Designing a minibinder against an MmcQ/YjbR family protein

The target was an MmcQ/YjbR family DNA-binding protein, with this sequence: MFRDDDPHLAIVRRHALALPDAQEKVSHGRPAFYTTKVFAYFGGSVRLGPGDFEQHDAAVMVLPDAADEPALRQDPRFWSPAYLGPSGWLGIDLVDLDETELGELLDASYRRTASARLIRRLDASDA

The starting design was a minibinder of 93 residues: NNNSEDNEPITLTVIVYFLDKDGEILIVEQWIEVKKGASLEEVKEEIRKEMEDVKDWEDDFGIKEIVRVTVKISDEKGKEIGSYDLPPEDFRQ

Backbone model:
């Protein structure tokens, strides 16, 4: 599952909690980052069969920008999460993931899930 | 008295469509095991067991209700050969 002192989790927290009003909770035994809806999970799994899961404990699951989804699905670093894959969610392991790319993935997922008001606040702070 | 050739379970893919509080649809995929020849009620019961695992999704995404449940049927190689819908009210609390 996860350790609260995991250095990969610390990196994800730094990027995710910098987004407007972002909070953290535990959901499905894993850290989840949300405003009104969850926009990222730390860790995830791939379903190999009924009751059979490949665990990815040092990973992030996100909902990518819809325009990027076809290219990301062809990228071998991304995998289809159990349960949420059909809604367009993707997982990626954090080992050797560039922090700029992590931040971009979290930003895109936030923009897919957060209220219009929060997105306007994010856009104002980016200007 | 059955021979042993039909004691292997089959896997069904179940797609649950949730309506959230913003009017958007969240799709959640489940995989269930049932015996060959399982009744509709046996299929529904296995779906309900898997629904216990999806209740946290309701909180994570602000789910209001289940609006569609689709069961997909696959052949031995995993290729989809058919599907049918179940009444979503059979899975609401």
């Amino acid at each position: 599952m996860f350790r609260d002192d995991d250095p990969h989790l610390a990196i994800v927290r730094r990027h995710a909690l910098a987004l407007p009003d972002a909070q953290e909770k535990v959901s499905h035994g894993r850290p989840a980052f949300y405003t009104t809806k969850v926009f990222a999970y730390f860790g995830g799994s791939v379903r190999l069969g009924p009751g059979d899961f490949e665990q990815h404990d040092a990973a992030v699951m996100v909902l990518p920008d819809a325009a990027d989804e076809p290219a990301l699905r062809q990228d071998p670093r991304f995998w289809s999460p159990a349960y949420l894959g059909p809604s367009g969610w993707l997982g990626i392991d954090l080992v050797d993931l560039d922090e700029t790319e992590l931040g971009e993935l979290l930003d895109a997922s936030y923009r897919r899930t957060a209220s219009a008001r929060l997105i306007r606040r994010l856009d104002a702070s980016d200007a | 008295n059955n021979n042993s050739e039909d004691n292997e379970p089959i896997t069904l893919t179940v797609i649950v469509y949730f309506l959230d509080k913003d009017g958007e649809i969240l799709i959640v995929e489940q995989w269930i095991e049932v015996k060959k020849g399982a009744s509709l009620e046996e299929v529904k019961e296995e779906i309900r067991k898997e629904m216990e695992d999806v209740k946290d999704w309701e909180d994570d995404f602000g789910i209001k209700e289940i609006v569609r449940v689709t069961v997909k049927i696959s052949d031995e190689k995993g290729k989809e050969i058919g599907s049918y819908d179940l009444p979503p009210e059979d899975f609401r609390q």

The site combined the target's aromatic and nonpolar residues Y41, Y83, L84 and W89 with polar H28 and the positive charges of K25 and K37. The binder met it mainly through its second strand and its first helix. Every binding outcome described here, like every structure, came from a predictive model and was not measured. Each variant was made from the working design, meaning the best design up to that point.

1. With D20->G/L26->M/E29->N/D59->V, computed binding went down. D20, in the binder's first strand, had formed a salt bridge with target K37, which glycine could not replace. In the second strand, N29 kept the backbone hydrogen bond to target Y83, and W31 gained one to target R47. Binder positions 26 and 59 stayed on the fringe of the interface. The lost charge pair was a plausible cause, although it was not tested alone.

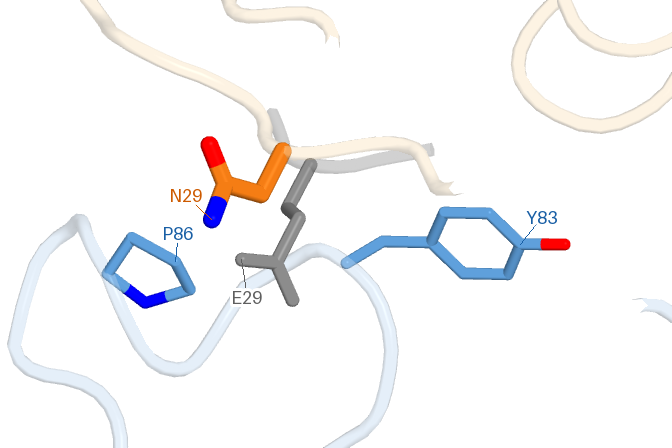
E29->N beside target Y83 and P86, with the old side chain in gray, the new one in orange and target residues in blue. In every panel, a dashed line is a polar contact in that particular model; the text follows the consensus of the predictions, so the two can differ.

2. The single substitution F61->S sent computed binding sharply down. From the binder's helix, F61 had rested against target Y41, L84 and W89. With serine there, the model could no longer place the binder with confidence. A small polar side chain probably left this hydrophobic patch without a suitable partner.

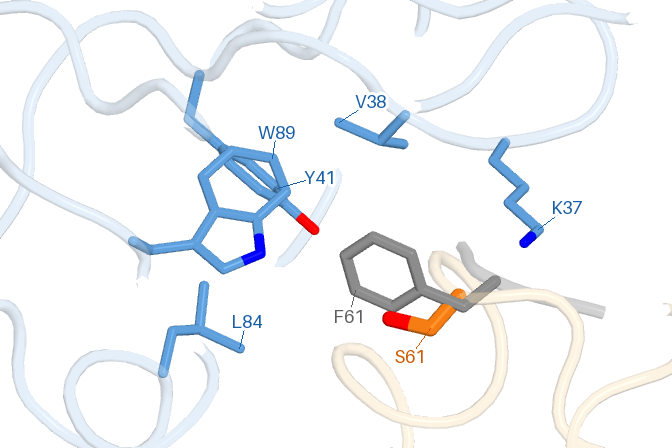
F61->S shown with target K37, V38, Y41, L84 and W89.

3. D56->H/W57->S, both in the helix, was expected to be a weaker binder. H56 still made a hydrogen bond with target H28, and binder E50 gained one to target Y83. However, W57 had lain against target H28, Y83 and L84, whereas serine only grazed L84. Losing the large aromatic surface seemed the likelier cause, though the histidine may have contributed.

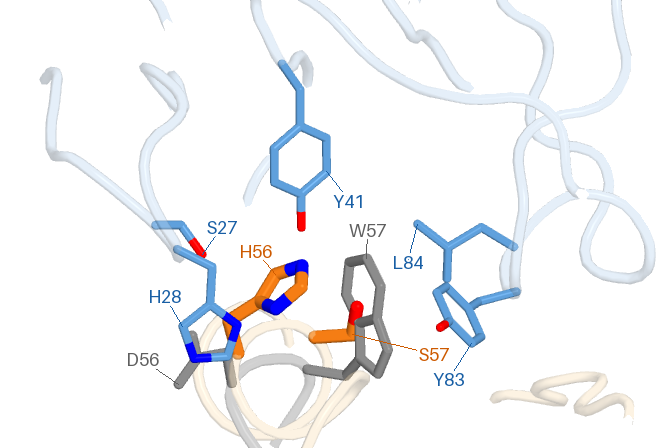
D56->H/W57->S among target S27, H28, Y41, Y83 and L84.

4. For I27->T/V28->E, computed binding fell steeply. In the second strand, I27 had made a backbone hydrogen bond to target S87, and V28 had leaned on target Y83. The variant gave no reliable binding geometry. Both substitutions made the strand more polar, and a charge beside the tyrosine ring may have been especially costly, but their effects could not be separated.

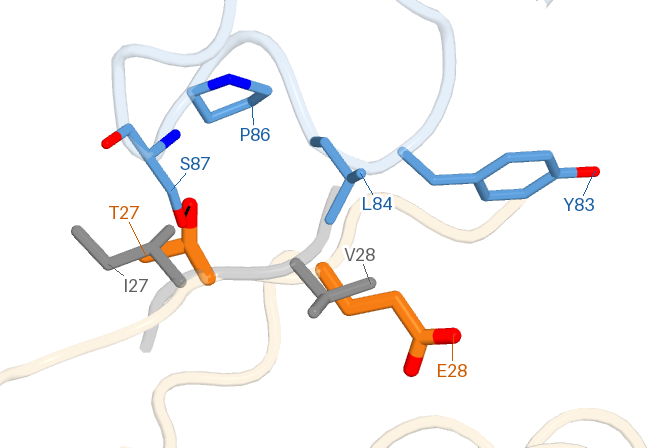
I27->T/V28->E alongside target Y83, L84, P86 and S87.

5. E29->V alone lowered computed binding. Valine kept both the backbone hydrogen bond with target Y83 and the contact with target P86. The losses appeared elsewhere, as binder T11 left target P50 and binder W31 left target G49. This suggested that the substitution had shifted how the neighbouring parts of the binder sat on the target.

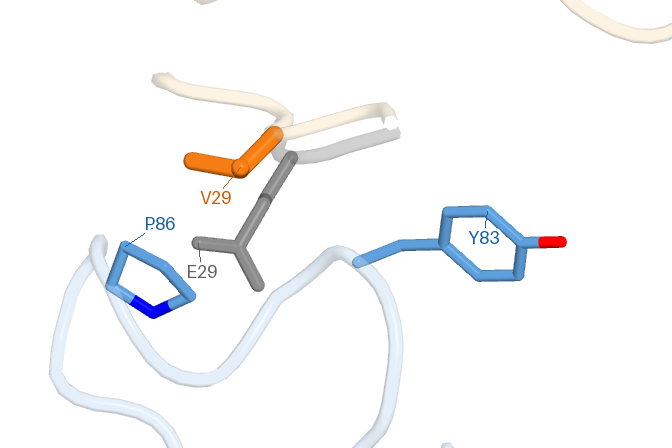
E29->V next to target Y83 and P86.

6. D20->T/L26->R/V28->M/D56->T was expected to be a much weaker binder. The substitutions removed the charge that paired with target K37, put an arginine near target L84 and S87, and altered the residues touching target Y83 and H28. No dependable arrangement of the complex emerged, so the loss could not be traced to any one of them.

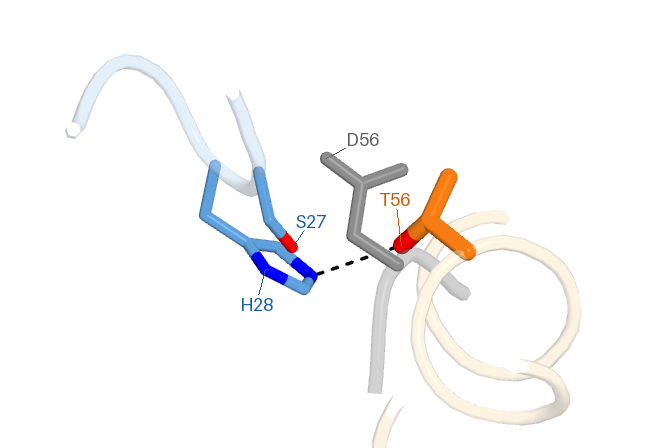
D56->T near target S27 and H28.

7. Computed binding dropped far with F61->I. The helix's phenylalanine had contacted target Y41, L84 and W89, and with isoleucine the binder's placement became uncertain. Because isoleucine is also hydrophobic, that property alone appeared insufficient. The patch probably suited the reach and flat face of a ring better than a short, branched side chain.

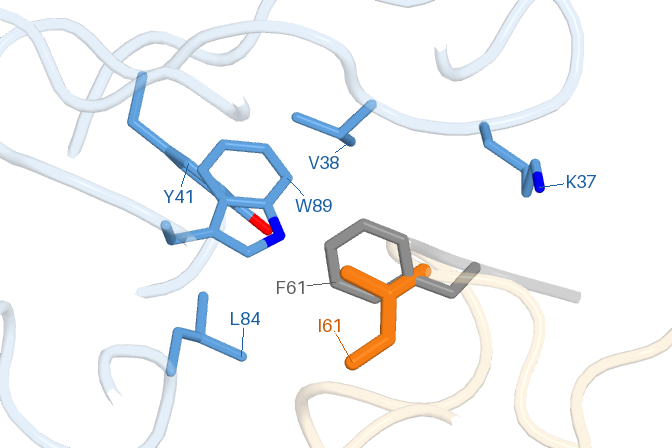
F61->I with target K37, V38, Y41, L84 and W89 around it.

8. With Q30->I/D56->E, computed binding went up, and this variant replaced the starting sequence as the working design. Q30, in the second strand, had made no lasting contact, whereas isoleucine settled against target Y83. In the helix, E56 retained the aspartate's contact with target H28 and its hydrogen bond to that residue's backbone. The added nonpolar contact offered the simplest explanation, but the longer acidic side chain may also have helped.

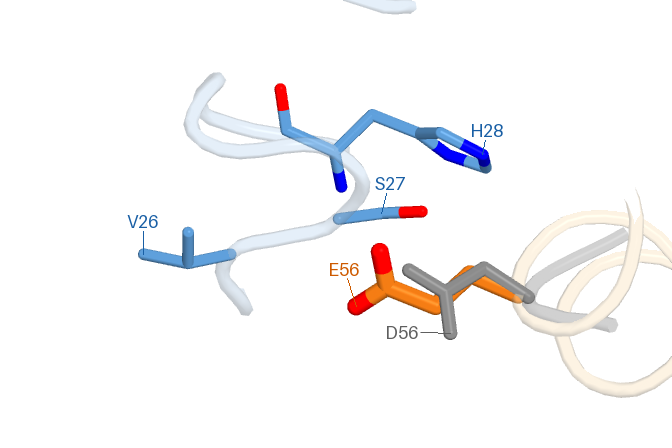
D56->E beside target V26, S27 and H28.

9. I30->V/E50->F/D59->K/F61->V brought a large fall in computed binding. It shortened the strand residue touching target Y83, changed two helix positions at the edge of the site, and removed the ring that met target V38, Y41, L84 and W89. The model found no convincing placement. Valine at binder position 61 resembled the earlier isoleucine and was a likely contributor, although the other substitutions could not be cleared.

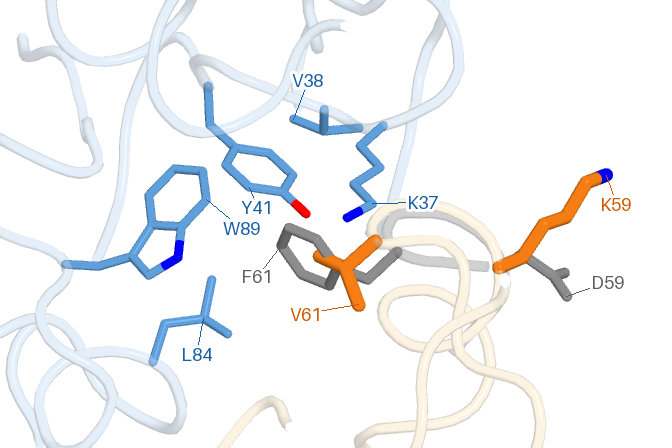
D59->K/F61->V shown with target K37, V38, Y41, L84 and W89.

10. T11->V/K36->R/D53->K/S83->E was expected to be a stronger binder, and all four substitutions entered the working design. V11, in the first strand, touched target P50 as threonine had, and K53, in the helix, kept a backbone hydrogen bond to target H28. Binder positions 36, in a loop, and 83, in the fourth strand, had no stable target contact before or after. The contacts did not explain the gain.

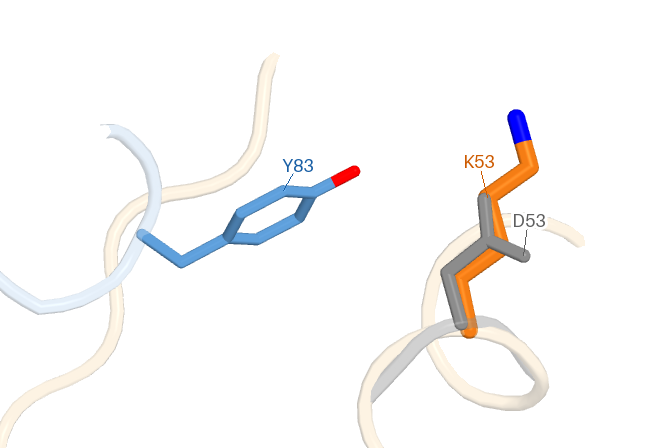
D53->K shown with target Y83.

11. W57->F raised computed binding and was carried into the working design. Phenylalanine kept this helix position's contacts with target H28, Y41, Y83 and L84, while giving up tryptophan's hydrogen bond to Y41. That bond was evidently dispensable in the model. The smaller ring may have fitted more comfortably while still supplying the aromatic surface that serine had lacked.

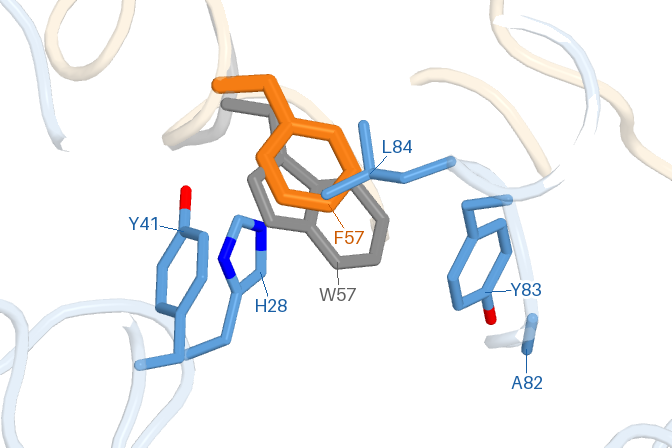
W57->F among target H28, Y41, A82, Y83 and L84.

12. After I30->W/E56->D, computed binding went down. W30 still lay against target Y83. D56 kept the hydrogen bond to the backbone of target H28 but no longer nestled against that residue. Binder F57 also lost target H28 and binder F61 lost target V38, although binder L26 gained a contact with target L84. Either the bulkier strand residue or the shorter acid could have shifted the helix.

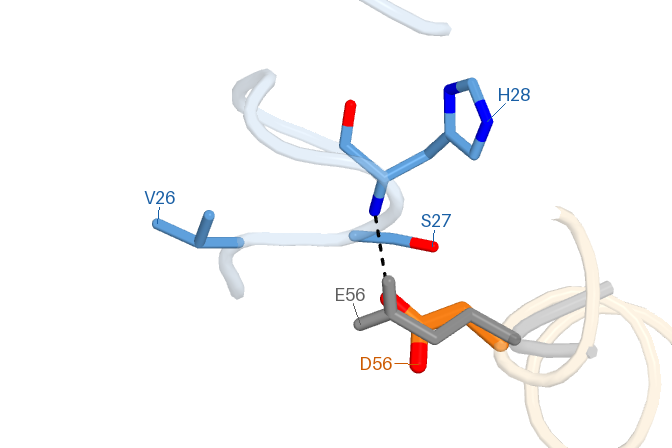
E56->D next to target V26, S27 and H28.

13. The helix substitutions K55->E/F61->M were expected to give a weaker binder. K55 had only brushed target H28, and glutamate made no persistent contact. M61 still reached target Y41, L84 and W89 but lost V38. Flexible methionine seemed to cover the patch less completely than the ring, though the charge reversal may have mattered too.

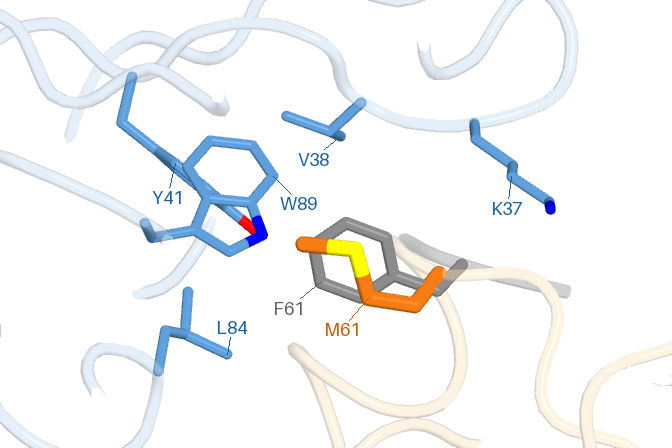
F61->M beside target K37, V38, Y41, L84 and W89.

14. I27->K/F61->D drove computed binding far down. K27 preserved the strand's contact with target P86 and its backbone hydrogen bond to target S87. D61, by contrast, lost the whole hydrophobic patch and only skimmed target K37. The contacts pointed to the aspartate, whose charge would be costly to bury, although the lysine was not tested separately.

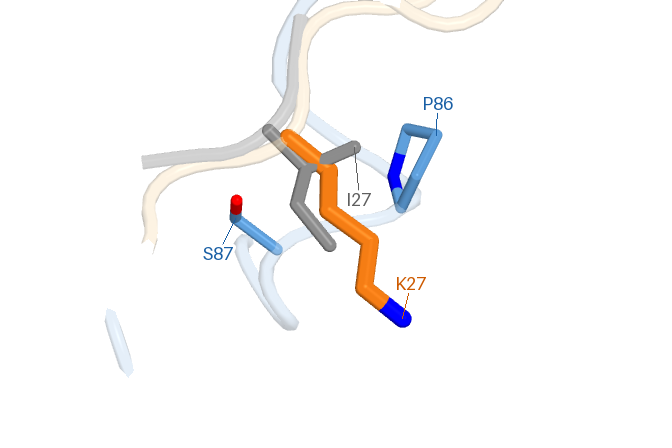
I27->K near target P86 and S87.

15. With F61->M on its own, computed binding decreased. Methionine touched target Y41 and W89 but lost V38 and L84, so this substitution was unfavorable even without a change at binder position 55. The decline was milder than those seen earlier with serine or isoleucine, perhaps because a long nonpolar chain could partly stand in for the ring.

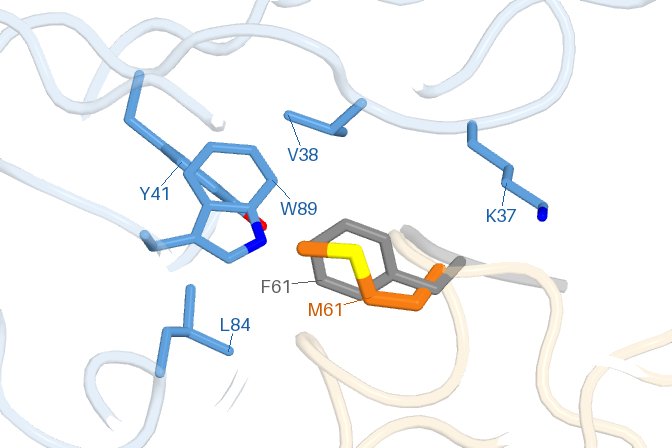
F61->M shown with target K37, V38, Y41, L84 and W89.

16. D59->E left computed binding essentially unchanged, and the working design kept its aspartate. Both acids made only glancing contact with target K25. Lengthening this peripheral helix residue while keeping its charge apparently changed little at the interface.

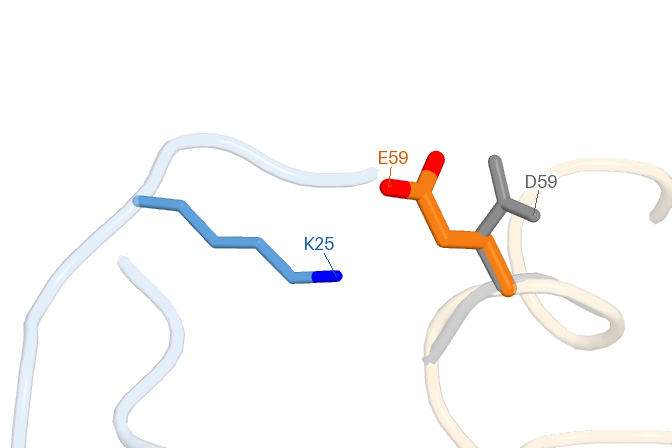
D59->E beside target K25.

The best design overall was variant 11, which carried T11->V/Q30->I/K36->R/D53->K/D56->E/W57->F/S83->E relative to the start. It was expected to be a much stronger binder than the starting design, and its interface was predicted with confidence.

Its sequence was: NNNSEDNEPIVLTVIVYFLDKDGEILIVEIWIEVKRGASLEEVKEEIRKEMEKVKEFEDDFGIKEIVRVTVKISDEKGKEIGEYDLPPEDFRQ

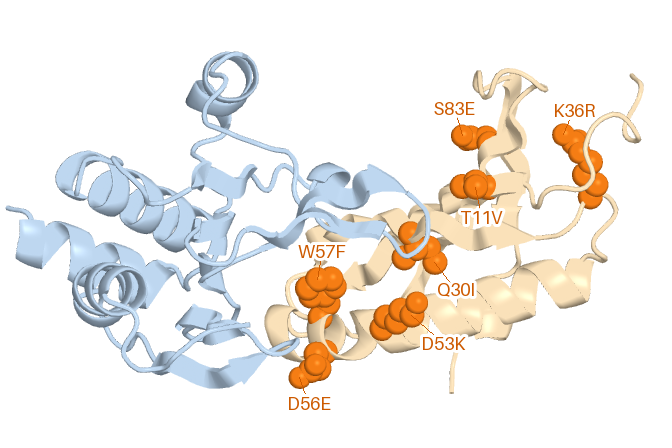
The whole final complex, with the target in pale blue, the binder in pale orange and the side chains that differ from the start as orange spheres.

The predictions favored a binder whose helix presented two aromatic rings to the target's hydrophobic surface around Y41 and L84. At binder position 61, phenylalanine outperformed every replacement tried, and at position 57 it outperformed tryptophan. Along the second strand, the preferred design had aliphatic side chains at 27, 28 and 30, facing target Y83 and P86, and glutamate did better than valine at 29, where the backbone paired with target Y83. Binder V11, W31 and E33 extended the interface to target P50.

Acidic binder residues surrounded this core: D20 and D22 paired with target K37, D60 paired with target K25, and E56 bonded to the backbone of target H28. Support for these choices was less direct, since D22, W31, E33 and D60 were never varied, and positions 11, 20, 27, 28, 30 and 56 changed only alongside others. The predictions argued most clearly against small or branched side chains at binder position 61. More tentatively, they argued against placing a charge there, removing the ring at 57, making 27 and 28 polar, or giving up the acid at 20.